Edits to a minibinder against a YtkA-like domain

A lysine, the only one in the target's sequence, sat on a strand near the C-terminus, between a glutamine and a threonine. This stretch, with neighbouring strands and loops, formed the site for an 84-residue minibinder. The target was a YtkA-like domain-containing protein from Herpetosiphon, possibly just one domain of it.

Target sequence: MLQAHLEQTPNTLGQHAIIITIQDNGAPLTTPAVQLETTMSHAGMASQMIPMESLGDGRYTANLNIDMLGEWVFIVHVPDPTGATSARQKTLPAFNIQ

Starting binder: SNLGVWKQITVTVNGKPYRALVRLVAIDEDEDDDEDPRYRFRIAFLNEDSPPLNALEAKEFTLKEFEKTFGYPKAELKRVSGLN

Backbone model:
């Protein structure tokens, strides 16, 4: 089971270095193949998919330009260790930019 | 298009309401299928992080399974997904 934690929740518009710590059954995730999906909960917009860079110890980073006010949703996508074709997903708690 | 687009809904799990996003992730072309098993959906919970909800996020649902699991009417799921 995946757990994910956003290290510092954005609260302003602009460029952010997003850092997410990911665990799989309590162990730090080690795969290099994590993607961040970003979307807004109210707009019905297409999601943006961003490859994340591993920092080690289950930490992953991506640069994101937060360019709209409102409720943002982050979803991490992790390859299934069994080789299943669909990635496992984990939704982080939504946050607001005001 | 509604395929792959998240839409906000409220669902019930064990008698408690949750804000969530739902999306249509696939339309199966199975010829043995009438209407309901043809569509597959995923859900993402917006404000709650718990093992029961995480397990539900790991599943794909047909219309019938989604209605059974969340008490969410098939017609309404079709409407928010742009299928009617």
């Amino acid at each position: 089971m995946l757990q994910a934690h956003l290290e510092q929740t954005p609260n302003t518009l602009g460029q952010h270095a997003i850092i997410i710590t990911i665990q799989d059954n309590g162990a730090p995730l080690t795969t290099p193949a994590v993607q961040l999906e970003t979307t807004m909960s109210h707009a019905g917009m297409a999601s943006q998919m961003i490859p994340m860079e591993s920092l080690g110890d289950g930490r992953y980073t991506a640069n994101l330009n937060i360019d709209m006010l409102g409720e943002w949703v982050f979803i991490v996508h992790v390859p299934d260790p069994t080789g299943a074709t669909s990635a496992r997903q984990k939704t982080l708690p939504a946050f607001n930019i005001q | 298009s509604n395929l792959g687009v998240w839409k906000q809904i409220t669902v019930t799990v064990n008698g408690k309401p949750y804000r969530a996003l739902v999306r249509l992730v696939a339309i199966d072309e199975d010829e043995d299928d009438d209407e309901d098993p043809r569509y597959r959906f995923r859900i993402a919970f917006l404000n709650e992080d718990s093992p029961p909800l995480n397990a539900l996020e790991a599943k794909e649902f047909t219309l019938k399974e989604f209605e059974k699991t969340f008490g969410y009417p098939k017609a309404e799921l079709k409407r928010v997904s742009g299928l009617n």

All structures and binding effects described here were predicted by computer, not measured in a laboratory. Each candidate was made from the best design so far, called the reference, and compared with it. Edits always refer to binder residues, and the starting binder was the first reference.

Candidate 1. Our model estimated that L21F+E57S greatly diminished binding. L21, on the binder's second strand, had rested against target S41 and V73, while E57, on its first helix, had hydrogen-bonded to the backbone and side chain of target T91. The candidate could not be placed reliably on the target. A ring may have crowded the first spot, or serine may have fallen short at the second.

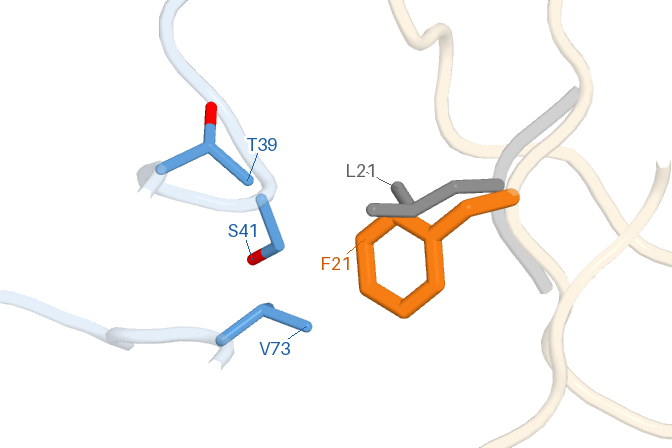
L21F overlaid on the earlier pose near target T39, S41 and V73, with the old side chain gray, the new one orange and target residues blue. These views use one predicted model apiece and draw its polar contacts as dashes; the discussion ignores those that don't recur across predictions.

Candidate 2. L21F+R42N appeared highly detrimental to predicted binding. R42, on the binder's third strand, had lain against target Q89 and hydrogen-bonded to it, a reach that the shorter asparagine would struggle to match. Again no dependable complex emerged. The shared L21F edit was a suspect, but it had not been tested alone.

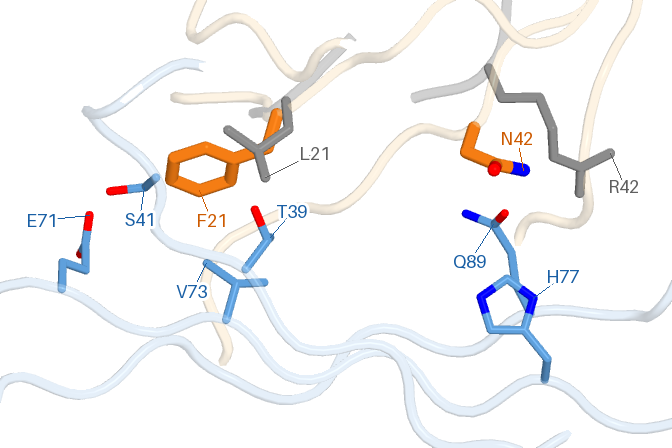
L21F+R42N overlaid on the earlier pose, with target S41, V73, H77 and Q89.

Candidate 3. We assessed Q8S; the binder was predicted to perform like the reference. Q8, on the first strand, had hydrogen-bonded to the backbone of target S41, whereas serine only grazed that residue. The bond apparently added little, perhaps because water could replace it. The edit was not kept.

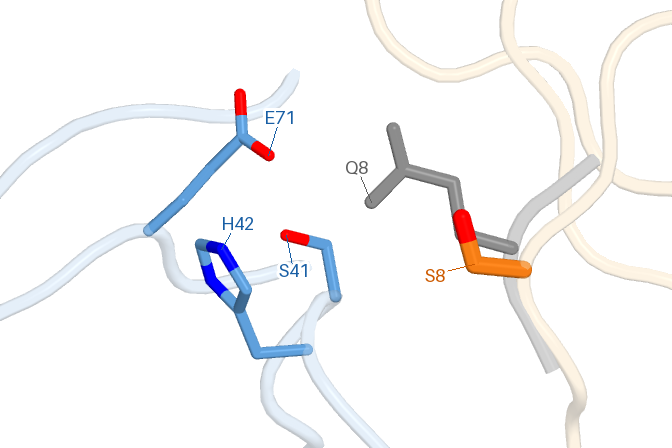
Q8S beside target S41, H42 and E71.

Candidate 4. The modelled complex bearing L21Y was likely far looser than the reference complex. Leucine's packing against target S41 and V73 gave way to an uncertain binding mode. Since this edit stood alone, it showed that position 21 was sensitive. A rigid aromatic ring probably did not fit the space that leucine filled, which would also account for both L21F candidates.

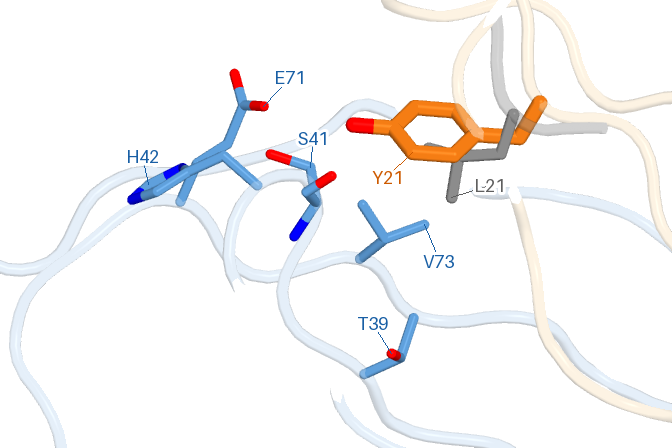
L21Y among target T39, S41, H42, E71 and V73.

Candidate 5. Our model estimated that N54W boosted binding. N54, on the first helix, had hydrogen-bonded to target K90, yet tryptophan made no lasting contact with the target, and binder D49 lost its salt bridge to K90 as well. The gains lay elsewhere: binder R42 bonded to the backbone of target A87, the backbone of binder I43 bonded to target Q89, and binder E48 settled against target P93. The benefit therefore seemed indirect, perhaps from a shift in how the helix sat. This candidate became the reference.

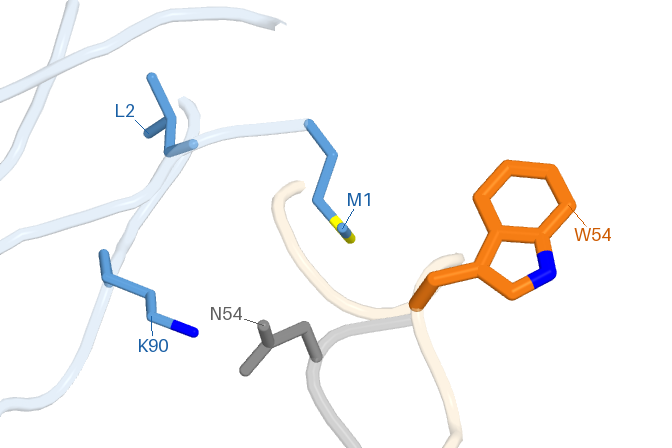
N54W with target M1, L2 and K90.

Candidate 6. R19L+A44I appeared to be very damaging to computed binding. R19, on the second strand, had formed a salt bridge with target E71, and A44, on the third, had sat against target T91. No convincing pose was found for the candidate. Leucine could not pair with a carboxylate, and branched isoleucine needed more room than alanine, so either edit could have been responsible.

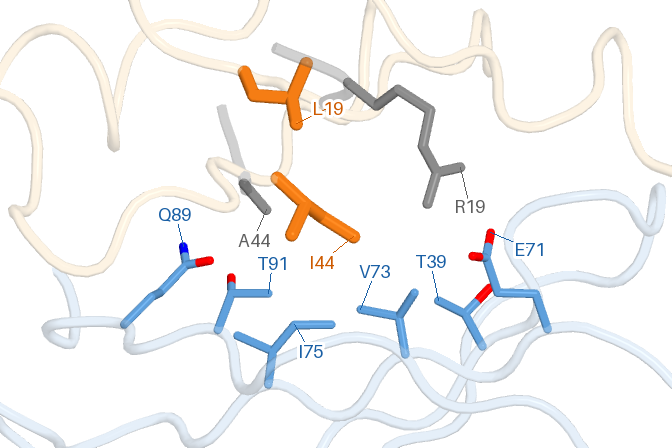
R19L+A44I with target E71, V73, I75, Q89 and T91.

Candidate 7. We assessed L21S+E57K; the binder was predicted to fall far short of the reference. In the W54 reference, binder E57 had different partners than at the start. It lay against target M1, L2 and R88, formed a salt bridge with R88, bonded to the L2 backbone, and paired backbone to backbone with Q89. The candidate had no trustworthy placement. Lysine would put a positive charge beside R88, while serine at 21 would withdraw nonpolar surface from target V73; the two effects could not be separated.

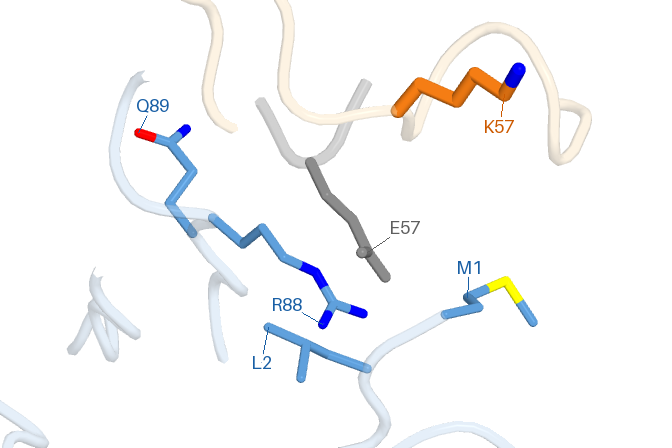
E57K overlaid on the earlier pose, with target M1, L2, R88 and Q89.

Candidate 8. With V5I, the predicted complex was likely no tighter or looser than the reference complex. V5, on the first strand, had touched G44 in a target loop, and isoleucine held no consistent contact. That touch seemed to be peripheral. Valine stayed.

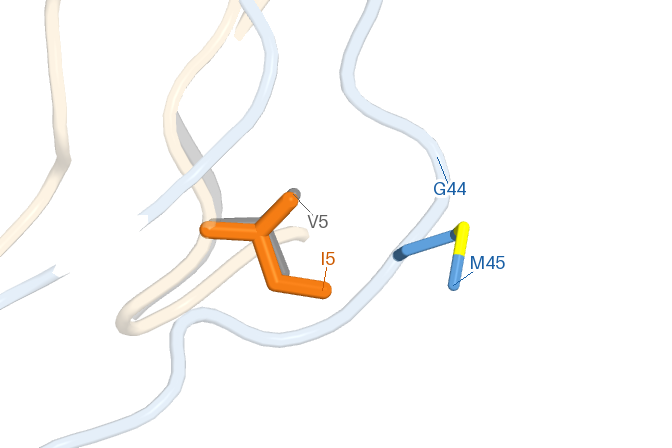
V5I near target G44 and M45.

Candidate 9. Our model estimated that E57D sharply reduced binding. Aspartate kept the hydrogen bond to the target L2 backbone and the backbone pairing with Q89, but lost the salt bridge to R88 and the packing against M1, L2 and R88. The charge was unchanged and the side chain only one methylene shorter, suggesting that this position needed glutamate's reach.

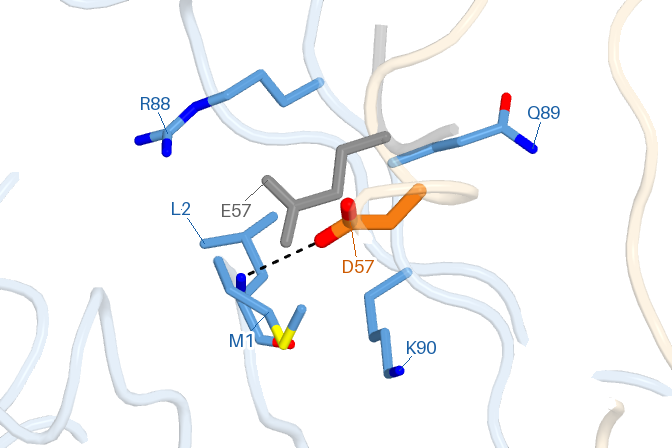
E57D with target M1, L2, R88, Q89 and K90.

Candidate 10. N2A+S81L appeared strongly unfavorable for predicted binding. Neither N2, in a loop at the binder's N-terminus, nor S81, on its third helix, had been in regular contact with the target, yet the candidate could not be positioned with confidence. The contacts did not explain this result.

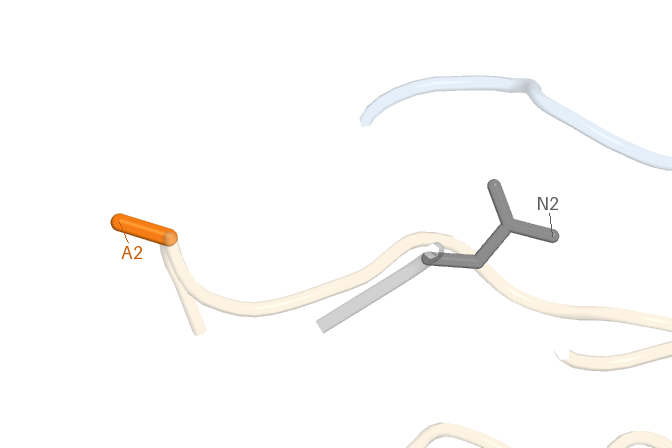
N2A overlaid on the earlier pose, with no target residue close enough to be drawn.

Candidate 11. We assessed R42Y+E48A; the binder was expected to underperform the reference by a wide margin. Tyrosine still lay against target Q89 but made neither of arginine's hydrogen bonds, to Q89 and the A87 backbone. Alanine at loop position 48 gave up the contact with target P93. The losses also spread: binder I43 no longer bonded to Q89, and binder E57 let go of target M1 and its bond to L2. Arginine's hydrogen-bonding tip may have helped hold this region together, though E48A could have contributed.

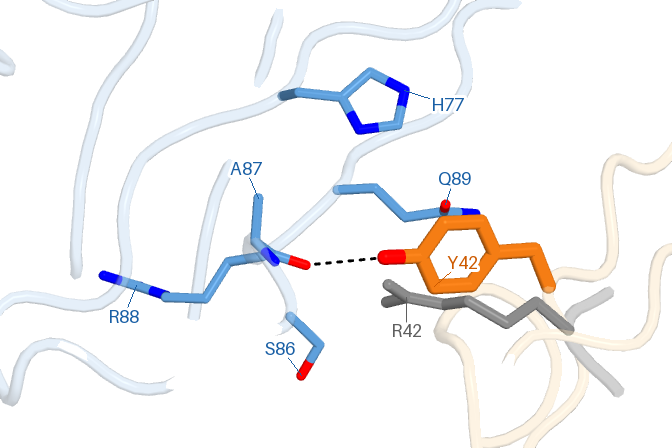
R42Y with target H77, S86, A87, R88 and Q89.

Candidate 12. The complex carrying E60N was predicted to be much looser than the reference complex. E60, in a binder loop, had hydrogen-bonded to target S86, and with asparagine there was no reliable pose. A shorter, neutral side chain is a poorer partner for a distant hydroxyl, although one bond seemed a thin explanation for so large an effect.

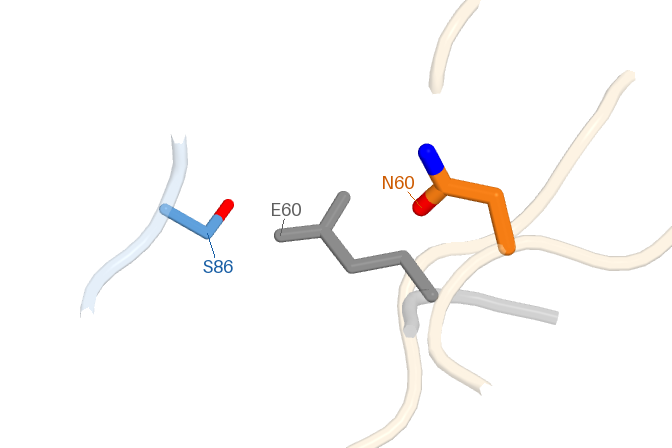
E60N overlaid on the earlier pose, with target S86.

Candidate 13. Our model estimated that R42W+E48R severely weakened binding. Binder R42 had engaged target A87 and Q89, and binder E48 had touched target P93; the candidate found no well-defined position. Tryptophan, like asparagine and tyrosine before it, lacked arginine's long, flexible, charged side chain. Every replacement of R42 had come with a second edit, however, here a charge reversal, so its importance remained an inference.

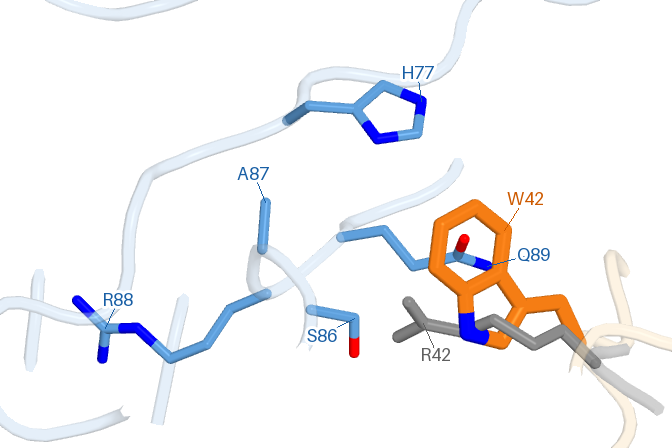
R42W with target H77, S86, A87, R88 and Q89.

Candidate 14. V5E+E57V appeared very harmful to modelled binding. The first edit put a charge where valine had touched target G44, and the second removed the carboxylate that had paired with target R88. The resulting complex was too uncertain to read. Given that even aspartate had fared poorly at 57, short, nonpolar valine was a plausible cause, but V5E was not cleared.

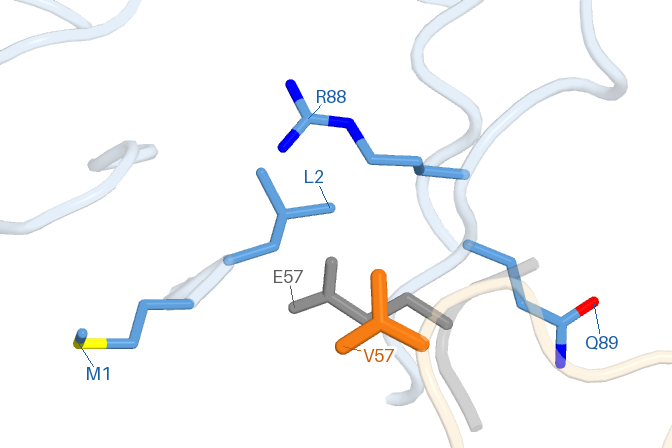
E57V with target M1, L2, R88 and Q89.

Candidate 15. We assessed W54N+A58N; the binder was predicted to outperform the reference. On the first helix, A58 had rested against target R88, whereas N58 hydrogen-bonded to the backbone of target Q89. The restored N54 lay against target K90, binder D49 regained its salt bridge to K90, and binder E57 returned to its bonds with target T91. In exchange, binder R42 lost its A87 bond and its packing on Q89, and binder E48 left P93. Asparagine's amide plausibly satisfied an exposed backbone group that alanine's methyl could not. This candidate became the reference.

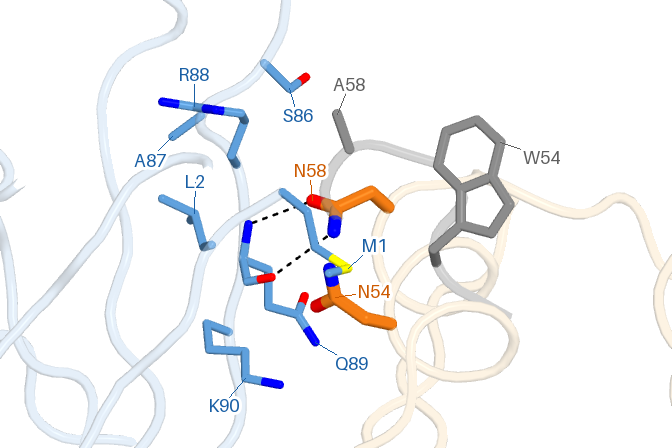
W54N+A58N with target M1, L2, R88, Q89 and K90.

Candidate 16. For R40K, the computed complex was likely about as tight as the reference complex. At this third-strand position, neither arginine nor lysine engaged the target persistently. The swap preserved the positive charge and was not carried forward.

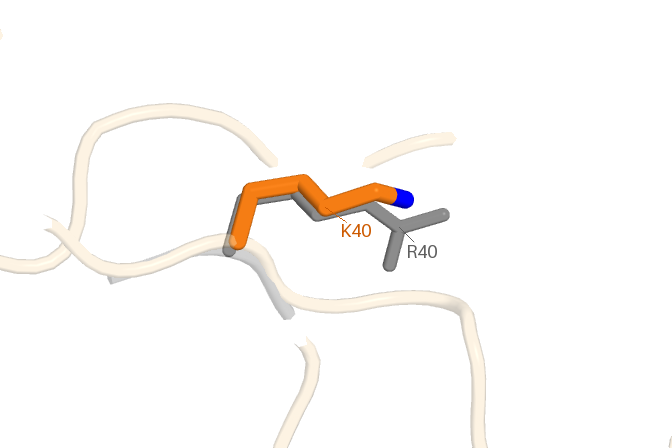
R40K, with no target residue close enough to be drawn.

Candidate 17. Our model estimated that R19Y+A44L greatly diminished binding. Tyrosine lost the salt bridge to target E71. Leucine touched target I75 and Q89 as well as alanine's partner T91, binder R42 recovered its A87 bond and Q89 packing, and the backbone of binder F45 bonded to T91. However, binder Q8 lost its bond to target S41, L21 lost its packing on target V73, and L46 lost its backbone pairing with target A94. The larger residue may have wedged that side open, or the missing salt bridge may have released it. As in candidate 6, the two positions changed together, so neither could be singled out.

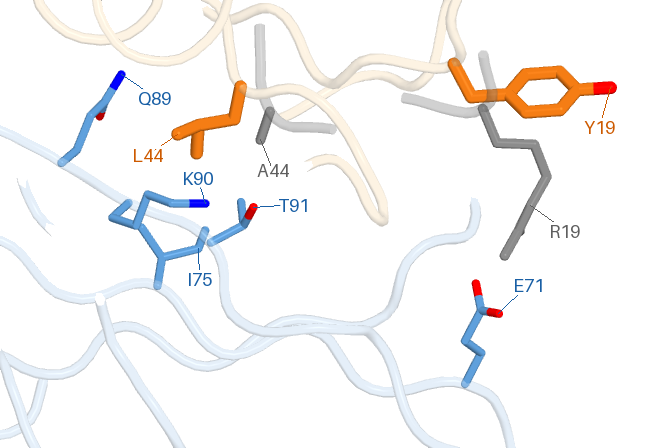
R19Y+A44L with target E71, I75, Q89, K90 and T91.

The best design overall was candidate 15, with a confidently modelled interface and predicted binding far better than that of the start. Because position 54 had returned to asparagine, it differed from the starting binder by A58N alone, so the net predicted gain belonged to that edit.

Final binder: SNLGVWKQITVTVNGKPYRALVRLVAIDEDEDDDEDPRYRFRIAFLNEDSPPLNALENKEFTLKEFEKTFGYPKAELKRVSGLN

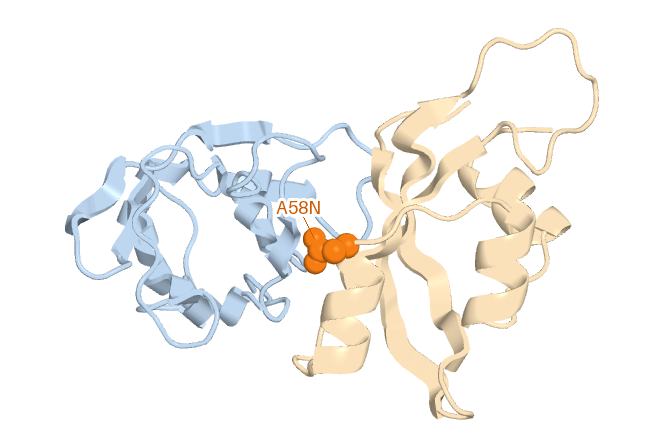
The whole final complex, with the target pale blue, the binder pale orange and the side chain that differs from the start as orange spheres.

For this target, the predictions favored polar partners along the strand from Q89 to T91. Binder N58, R42 and the I43 backbone hydrogen-bonded to Q89, D49 and N54 met K90, and E57 bonded to T91. Position 58 did better with an amide than with a methyl, and position 57 appeared to need full-length glutamate. Beside this strand, the favored design laid leucines at 21 and 46 over target V73, paired the L46 backbone with target A94, and kept a small alanine at 44 against T91. Binder R19 and R23 answered the target's acidic E71 and E37, while W6 bonded to E37 and covered target T39 and I75. W6, R23, L46 and D49 were never edited, so their roles rested on the modelled contacts alone.

The predictions argued most directly against an aromatic ring at binder position 21, a shorter acid at 57 and, at least alongside W54, asparagine in place of E60. Paired edits also counselled against replacing R19 or R42, enlarging A44, or assuming that residues away from the interface were free to change. Modest substitutions at 5, 8 and 40 were tolerated but brought no predicted gain.